Minibinder design against the carnitine operon protein CaiE

The target was CaiE, a bacterial protein of the carnitine operon. The site covered its C-terminal helical segment and the neighbouring strands and loops.

Target sequence: MIRAYCGISPRIDATAFVADSAEVIGDVTVGRESSIWFQSVVRGDVNYILIGSRTNIQDCCVLHVRKDTYPLIIGDEVTVGHRVVLHGCTVRNRVLIGIGAIVLDGAVVEENSIVGAGTLIPPGFRVPSGTVVMGVPAKVKRDLRPDEIQLIEQSAKNYVEYLKKYI

Starting 80-residue binder: GKMKLNKEERREMRRLRREFRQLMRAYRRYLRRGGKVSKQDLKYIVVYIKRFRKAMKKNDVDEAEDSLMMLGMAIDNVLR

This is the structural model for those sequences.
């Protein structure tokens, strides 16, 4: 369900898919060919949420903000795996966030990186560009291998194709 | 060379085997139901299966965990 908050309505590109069971509320912008999947909550009530293009927010995710201090900013070609929590953080382009990860206020996930499944990114933590991070709390595990950047890009492409079956 | 494993590492290897079997069962089910896999996605899946199996034979826990994580992401990318 897509709904306003205090007179501000989500702005969702015509090519994007939003599942019927998702909740998208308030000051939320969703770019071209992006998708928000079943039972996810995207609530831009006390700060704004920006979601770029060809970005997928998989099932049962929670996307929220910190009043006044931390909006939620998600770039292009980002995969946000099932049951991920993104709260008041910045996620740059071509990032893959594994199933069940949690990314907290003020954290920055730089481009071309992978956050492993179940990882906890603590407040203010910076994931360096081109790295794999894992663990609770997160630690940089290694640099991405060359083929892994292509895997991130392919994930985004796959979800652009998958959303077409629902629109 | 096969690496020696301590008690904690042996426990971790058992967990990784269990997770691998579960992941492969899901992937095979997808294929049996007529699921399609692009040539590029298949390449990633095959690479990480091979890396995982090699790491398991060598008792390389760190590489096995890494390879399984990557395999999981590659398969999850397809199962949607």
């Amino acid at each position: 369900m897509i709904r306003a908050y205090c007179g501000i309505s989500p702005r969702i590109d015509a090519t994007a898919f939003v599942a019927d069971s998702a909740e998208v509320i308030g000051d939320v912008t969703v770019g071209r060919e992006s998708s928000i999947w079943f039972q996810s909550v995207v609530r831009g009530d006390v700060n704004y949420i920006l979601i770029g293009s060809r970005t997928n927010i998989q099932d049962c995710c929670v996307l929220h903000v910190r009043k006044d201090t931390y909006p939620l900013i998600i770039g292009d070609e980002v995969t946000v795996g099932h049951r991920v929590v993104l709260h008041g953080c910045t996620v740059r382009n071509r990032v893959l966030i594994g199933i069940g990860a949690i990314v907290l206020d003020g954290a920055v996930v730089e481009e071309n990186s992978i956050v492993g499944a179940g990882t906890l990114i603590p407040p203010g933590f910076r994931v360096p560009s081109g790295t794999v991070v894992m663990g609770v709390p997160a630690k940089v595990k290694r640099d991405l291998r060359p083929d892994e950047i292509q895997l991130i890009e392919q994930s985004a492409k796959n979800y652009v194709e998958y959303l077409k079956k629902y629109i | 060379g096969k690496m020696k494993l301590n008690k904690e590492e042996r426990r971790e290897m058992r967990r990784l085997r269990r997770e691998f079997r579960q992941l492969m069962r899901a992937y095979r089910r997808y294929l049996r139901r007529g699921g399609k896999v692009s040539k590029q996605d298949l390449k990633y899946i095959v690479v990480y299966i091979k890396r995982f199996r090699k790491a398991m034979k060598k008792n390389d826990v760190d590489e096995a965990e890494d390879s399984l994580m990557m395999l999981g992401m590659a398969i999850d990318n397809v199962l949607r």

All structures and binding outcomes here were predicted by a model, and none was measured in an assay. Each round altered the baseline, the best design up to that point. Replacements were always in the binder, and the contact partners named belong to the target.

Round 1 made p.Asp41Ala/p.Arg80Lys. Binder Asp41 had hydrogen-bonded to target Asn158, and Arg80 had rested against His82 and Tyr162. The variant was a far poorer predicted binder. The model could not place it reliably, and neither replacement could be blamed individually.

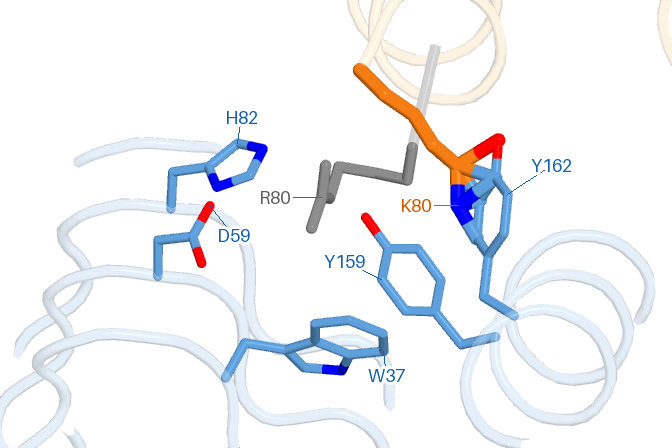
The p.Arg80Lys replacement near target His82, Tyr159 and Tyr162, with the old side chain gray, the new one orange and target residues blue. Only one of the repeated predictions is pictured each time, with dashes for its possible hydrogen bonds; the text follows the consensus of the predictions, so the two can differ.

Round 2 tried p.Met73Asn in the binder's third helix, where methionine had packed against target Leu96 and Ile114. It underperformed badly in silico, with no dependable binding arrangement. A short polar amide probably could not fill this hydrophobic patch.

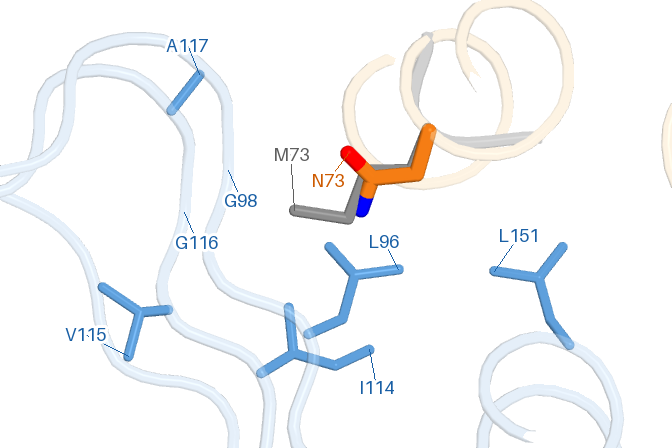
The p.Met73Asn replacement with target Leu96, Ile114 and Leu151.

Round 3 brought p.Arg80Leu to the terminal residue that lay on target His82 and Tyr162. This gave a better predicted binder, which became the baseline. Leucine packed against Tyr159 and Tyr162, whose rings likely suited a compact hydrocarbon more than a charged group.

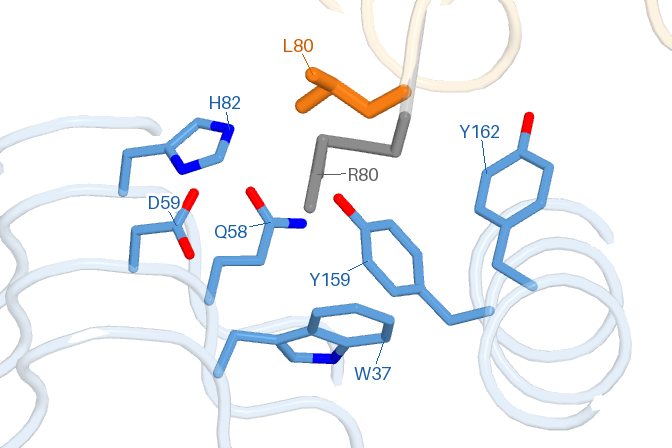
The p.Arg80Leu replacement with target His82, Tyr159 and Tyr162.

Round 4 combined p.Tyr44Phe/p.Glu63Lys. Tyr44, in the second helix, had contacted target Gln150 and Leu151, while Glu63 had formed a salt bridge with Arg145. The pair outperformed the baseline by a wide margin in silico and was kept. Phe44 additionally reached Gln154, Lys63 made no lasting contact, and binder Arg51 gained a salt bridge to Asp147. Shedding the hydroxyl may have eased packing, but the two effects were not separated.

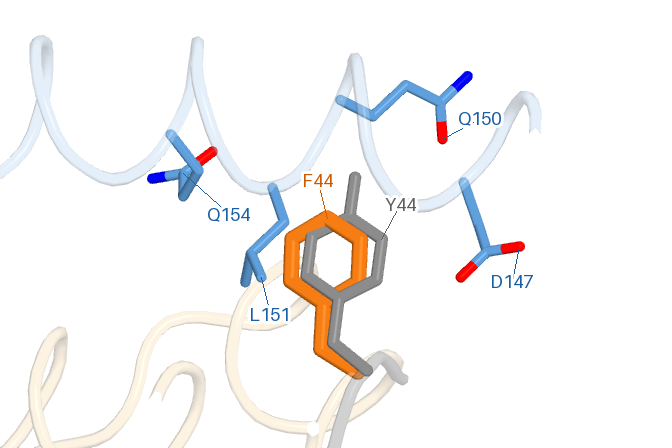
The p.Tyr44Phe replacement with target Gln150, Leu151 and Gln154.

In round 5, p.Tyr48Leu replaced a hydrogen-bond partner of target Asp147. The result was a poorer predicted binder. Leucine made no consistent contact, presumably lacking both the reach and the hydroxyl to engage the carboxylate.

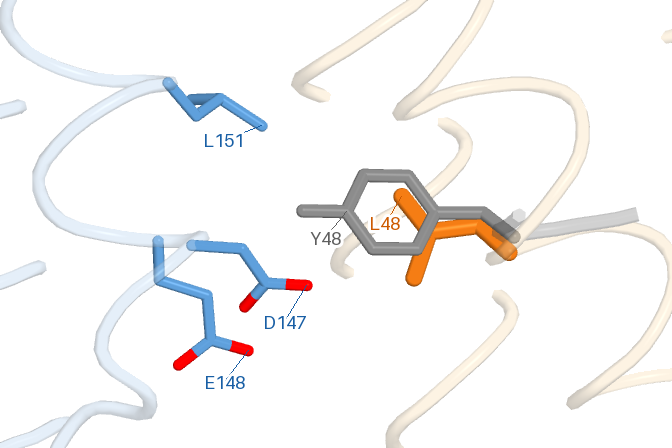
The p.Tyr48Leu replacement with target Asp147, Glu148 and Leu151.

Round 6 applied p.Phe44Tyr/p.Leu80Arg, restoring two starting residues. Phe44 had lain against target Gln150, Leu151 and Gln154, and Leu80 against Tyr159 and Tyr162. In silico, this underperformed severely. Tyr44 kept the same partners, whereas Arg80 lost Tyr159. That loss agreed with round 3, though the hydroxyl could also have contributed.

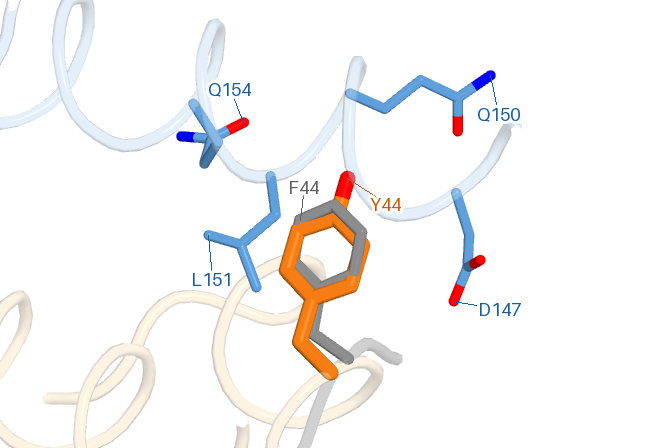
The p.Phe44Tyr replacement with target Gln150, Leu151 and Gln154.

Round 7 tested p.Asn77Ala/p.Leu80Arg. Asn77 had hydrogen-bonded to target Ser155 and, through a backbone bond, Asn158; Leu80 had covered Tyr159 and Tyr162. A much poorer predicted binder resulted. Ala77 still touched Ser155 but made neither bond. Arg80 gained a backbone hydrogen bond with His82, yet left Tyr159 and approached the positive Lys165. Both the missing bonds and charge repulsion were plausible causes.

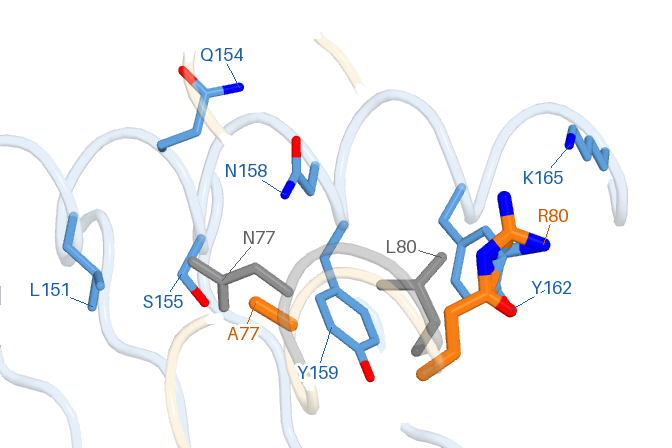
The p.Asn77Ala/p.Leu80Arg replacements with target Ser155, Asn158, Tyr159, Tyr162 and Lys165.

Round 8 introduced p.Asp41Gln/p.Tyr48His at residues hydrogen-bonded to target Asn158 and Asp147, respectively. The design heavily underperformed the baseline in silico. Both new side chains only grazed the target, suggesting that polarity without the right geometry was insufficient.

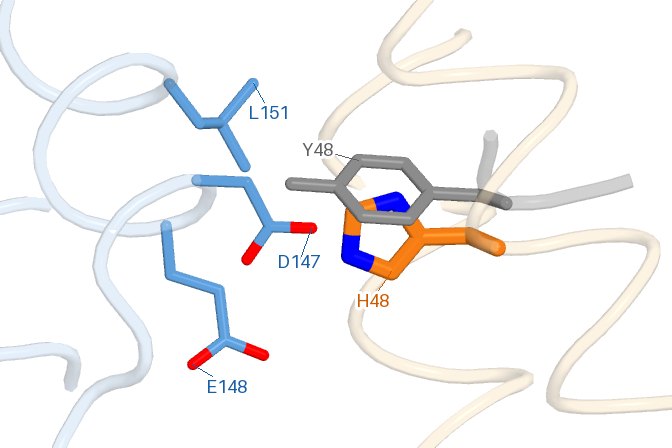
The p.Tyr48His replacement with target Asp147, Glu148 and Leu151.

Round 9 made p.Asp41Ser alone, again at the partner of target Asn158. It was a poorer predicted binder. Serine preserved the hydrogen bond, but binder Asn77 lost its backbone bond with Asn158, and binder Asp66 its salt bridge to Lys141. Aspartate's charge or shape may have helped position the helices.

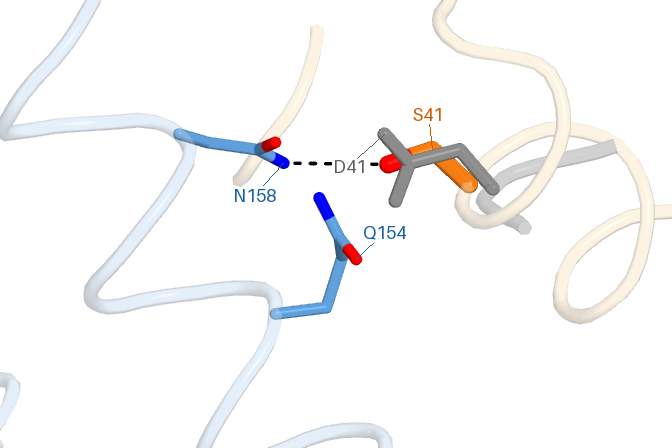
The p.Asp41Ser replacement with target Gln154 and Asn158.

Round 10 paired p.Phe44Leu/p.Asp66Thr. Phe44 had packed on target Gln150, Leu151 and Gln154. Asp66 had formed salt bridges with Lys141, Arg142 and Arg145 while sitting near the like-charged Glu148. The variant outperformed the baseline in silico and replaced it. Leu44 added Asp147 to its contacts, Thr66 made only faint contact, and binder Tyr48 settled against Asp147 and Glu148. Closer packing or relieved repulsion may have outweighed the lost salt bridges.

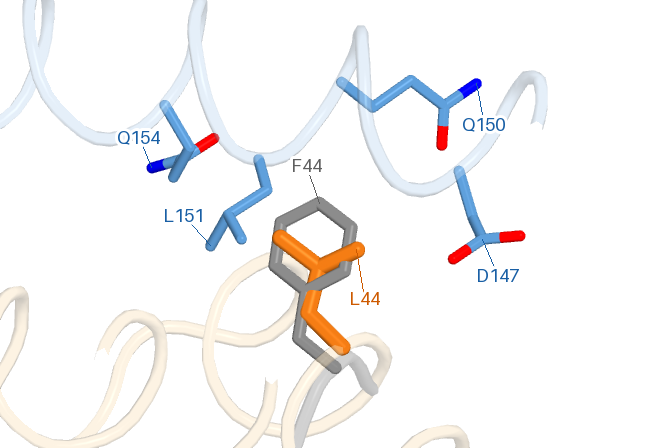
The p.Phe44Leu replacement with target Asp147, Gln150, Leu151 and Gln154.

In round 11, p.Gln40Ala shortened a side chain that leaned on target Gln154. Predicted binding was essentially unchanged, and the baseline stayed. Alanine scarcely reached Gln154, so that contact probably contributed little.

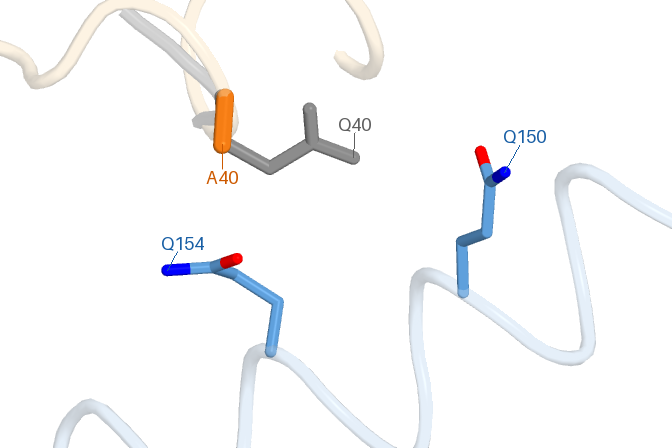
The p.Gln40Ala replacement with target Gln150 and Gln154.

Round 12 placed p.Met69Tyr where methionine had rested on target Gly116 and Met134. This was a far poorer predicted binder. Tyrosine retained both contacts and added a hydrogen bond to the Ala117 backbone, while binder Glu65 lost touch with Met134. The contacts did not explain so large a drop, although the rigid ring may have crowded the surface.

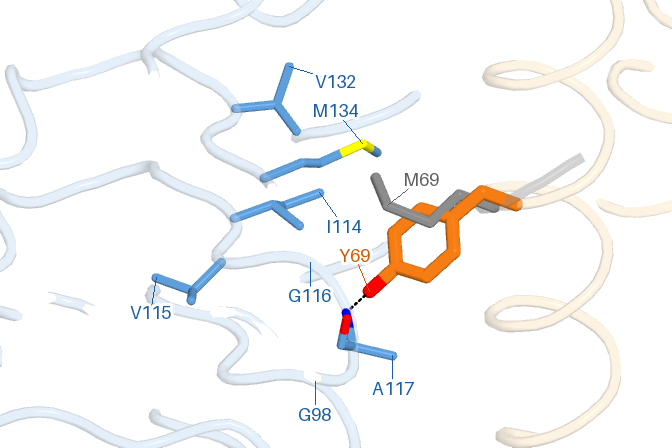
The p.Met69Tyr replacement with target Gly116, Ala117 and Met134.

Round 13 tried p.Asp41Glu/p.Asp62Tyr. Asp41 had touched target Gln154 and bonded to Asn158, whereas Asp62 had only brushed Lys141. It underperformed greatly in silico, and no trustworthy complex emerged. Glutamate might have been too long, but the tyrosine could equally have been responsible.

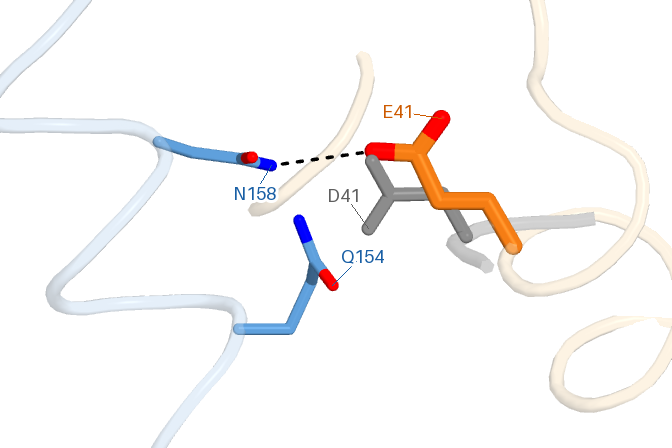
The p.Asp41Glu replacement with target Gln154 and Asn158.

Round 14 made p.Arg51Gln. The arginine had formed salt bridges with target Asp147 and Glu148, despite lying near Arg145. The change yielded a poorer predicted binder. Glutamine hardly touched the target, suggesting that attraction to the acids had been worth more than the nearby repulsion cost.

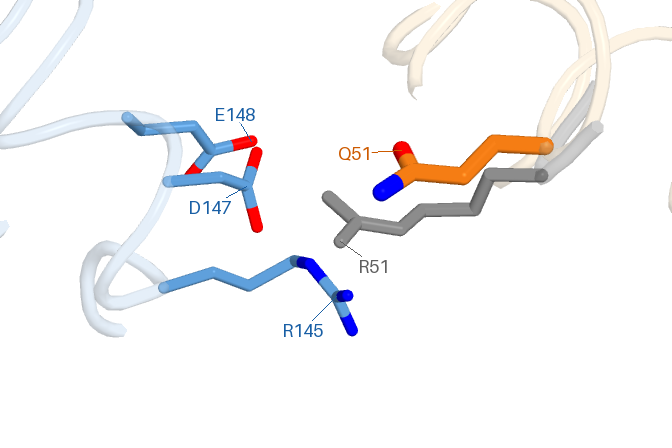
The p.Arg51Gln replacement with target Arg145, Asp147 and Glu148.

Round 15 combined p.Asp41Asn/p.Leu44Phe. Asp41 had engaged target Gln154 and Asn158, and Leu44 had contacted Asp147, Gln150, Leu151 and Gln154. In silico, the pair underperformed. Asn41 made no bond to Asn158, Phe44 missed Asp147, and binder Asn77 traded its Ser155 bond and backbone bond for another with Asn158. Either replacement could have disturbed this polar network.

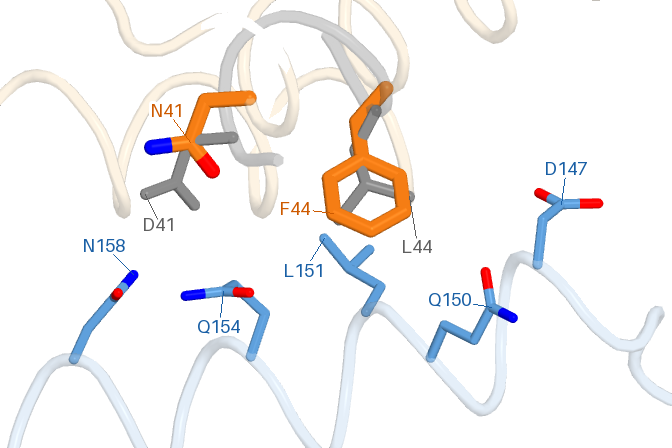
The p.Asp41Asn/p.Leu44Phe replacements with target Asp147, Leu151, Gln154 and Asn158.

Round 16 applied p.Arg51Ile/p.Asp76Asn. Arg51 had paired with target Asp147 and Glu148, and Asp76 had skimmed Ile99. The design was a much poorer predicted binder and could not be positioned with confidence. Losing the salt bridges likely mattered, as in round 14, but the asparagine's share was unknown.

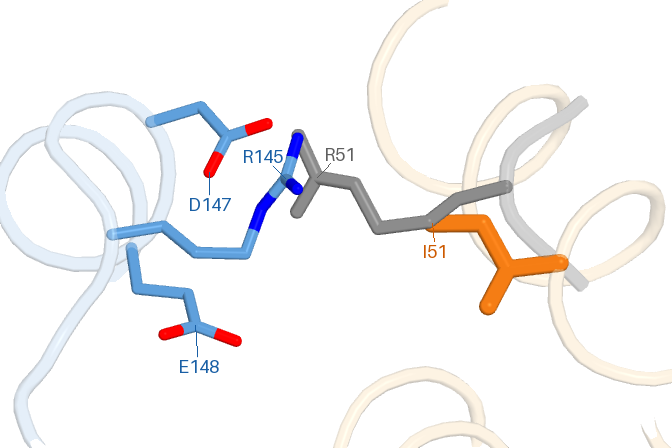
The p.Arg51Ile replacement with target Arg145, Asp147 and Glu148.

The best design overall came from round 10 and carried p.Tyr44Leu/p.Glu63Lys/p.Asp66Thr/p.Arg80Leu. It was a far better predicted binder than the start, with a confidently modelled interface.

Final sequence: GKMKLNKEERREMRRLRREFRQLMRAYRRYLRRGGKVSKQDLKLIVVYIKRFRKAMKKNDVDKAETSLMMLGMAIDNVLL

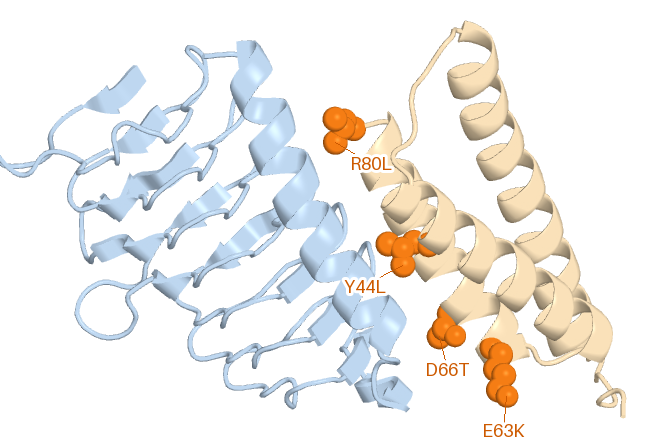
The final complex, with the target pale blue, the binder pale orange and side chains differing from the start as orange spheres.

The predictions favored a hydrophobic centre: binder Met69 on target Gly116 and Met134, Met73 on Leu96, Ile114 and Leu151, and the never-varied Met70 beside them. They also favored leucine at binder position 80, against Tyr159 and Tyr162, and at 44, against the helix around Leu151, although Leu44 was never tested in isolation.

Around that centre, the preferred polar contacts were binder Tyr48 and Arg51 with target Asp147 and Glu148, Asp41 with Asn158 and, less certainly, Asn77 with Ser155. Binder Gln40 and the salt bridges from positions 63 and 66 appeared dispensable. The predictions argued against a short polar residue at binder position 73, a bulky ring at 69, a positive charge at 80, removing the hydroxyl-bearing ring at 48 or the charge at 51, and any of the tested substitutes for Asp41, most of which came paired with another replacement.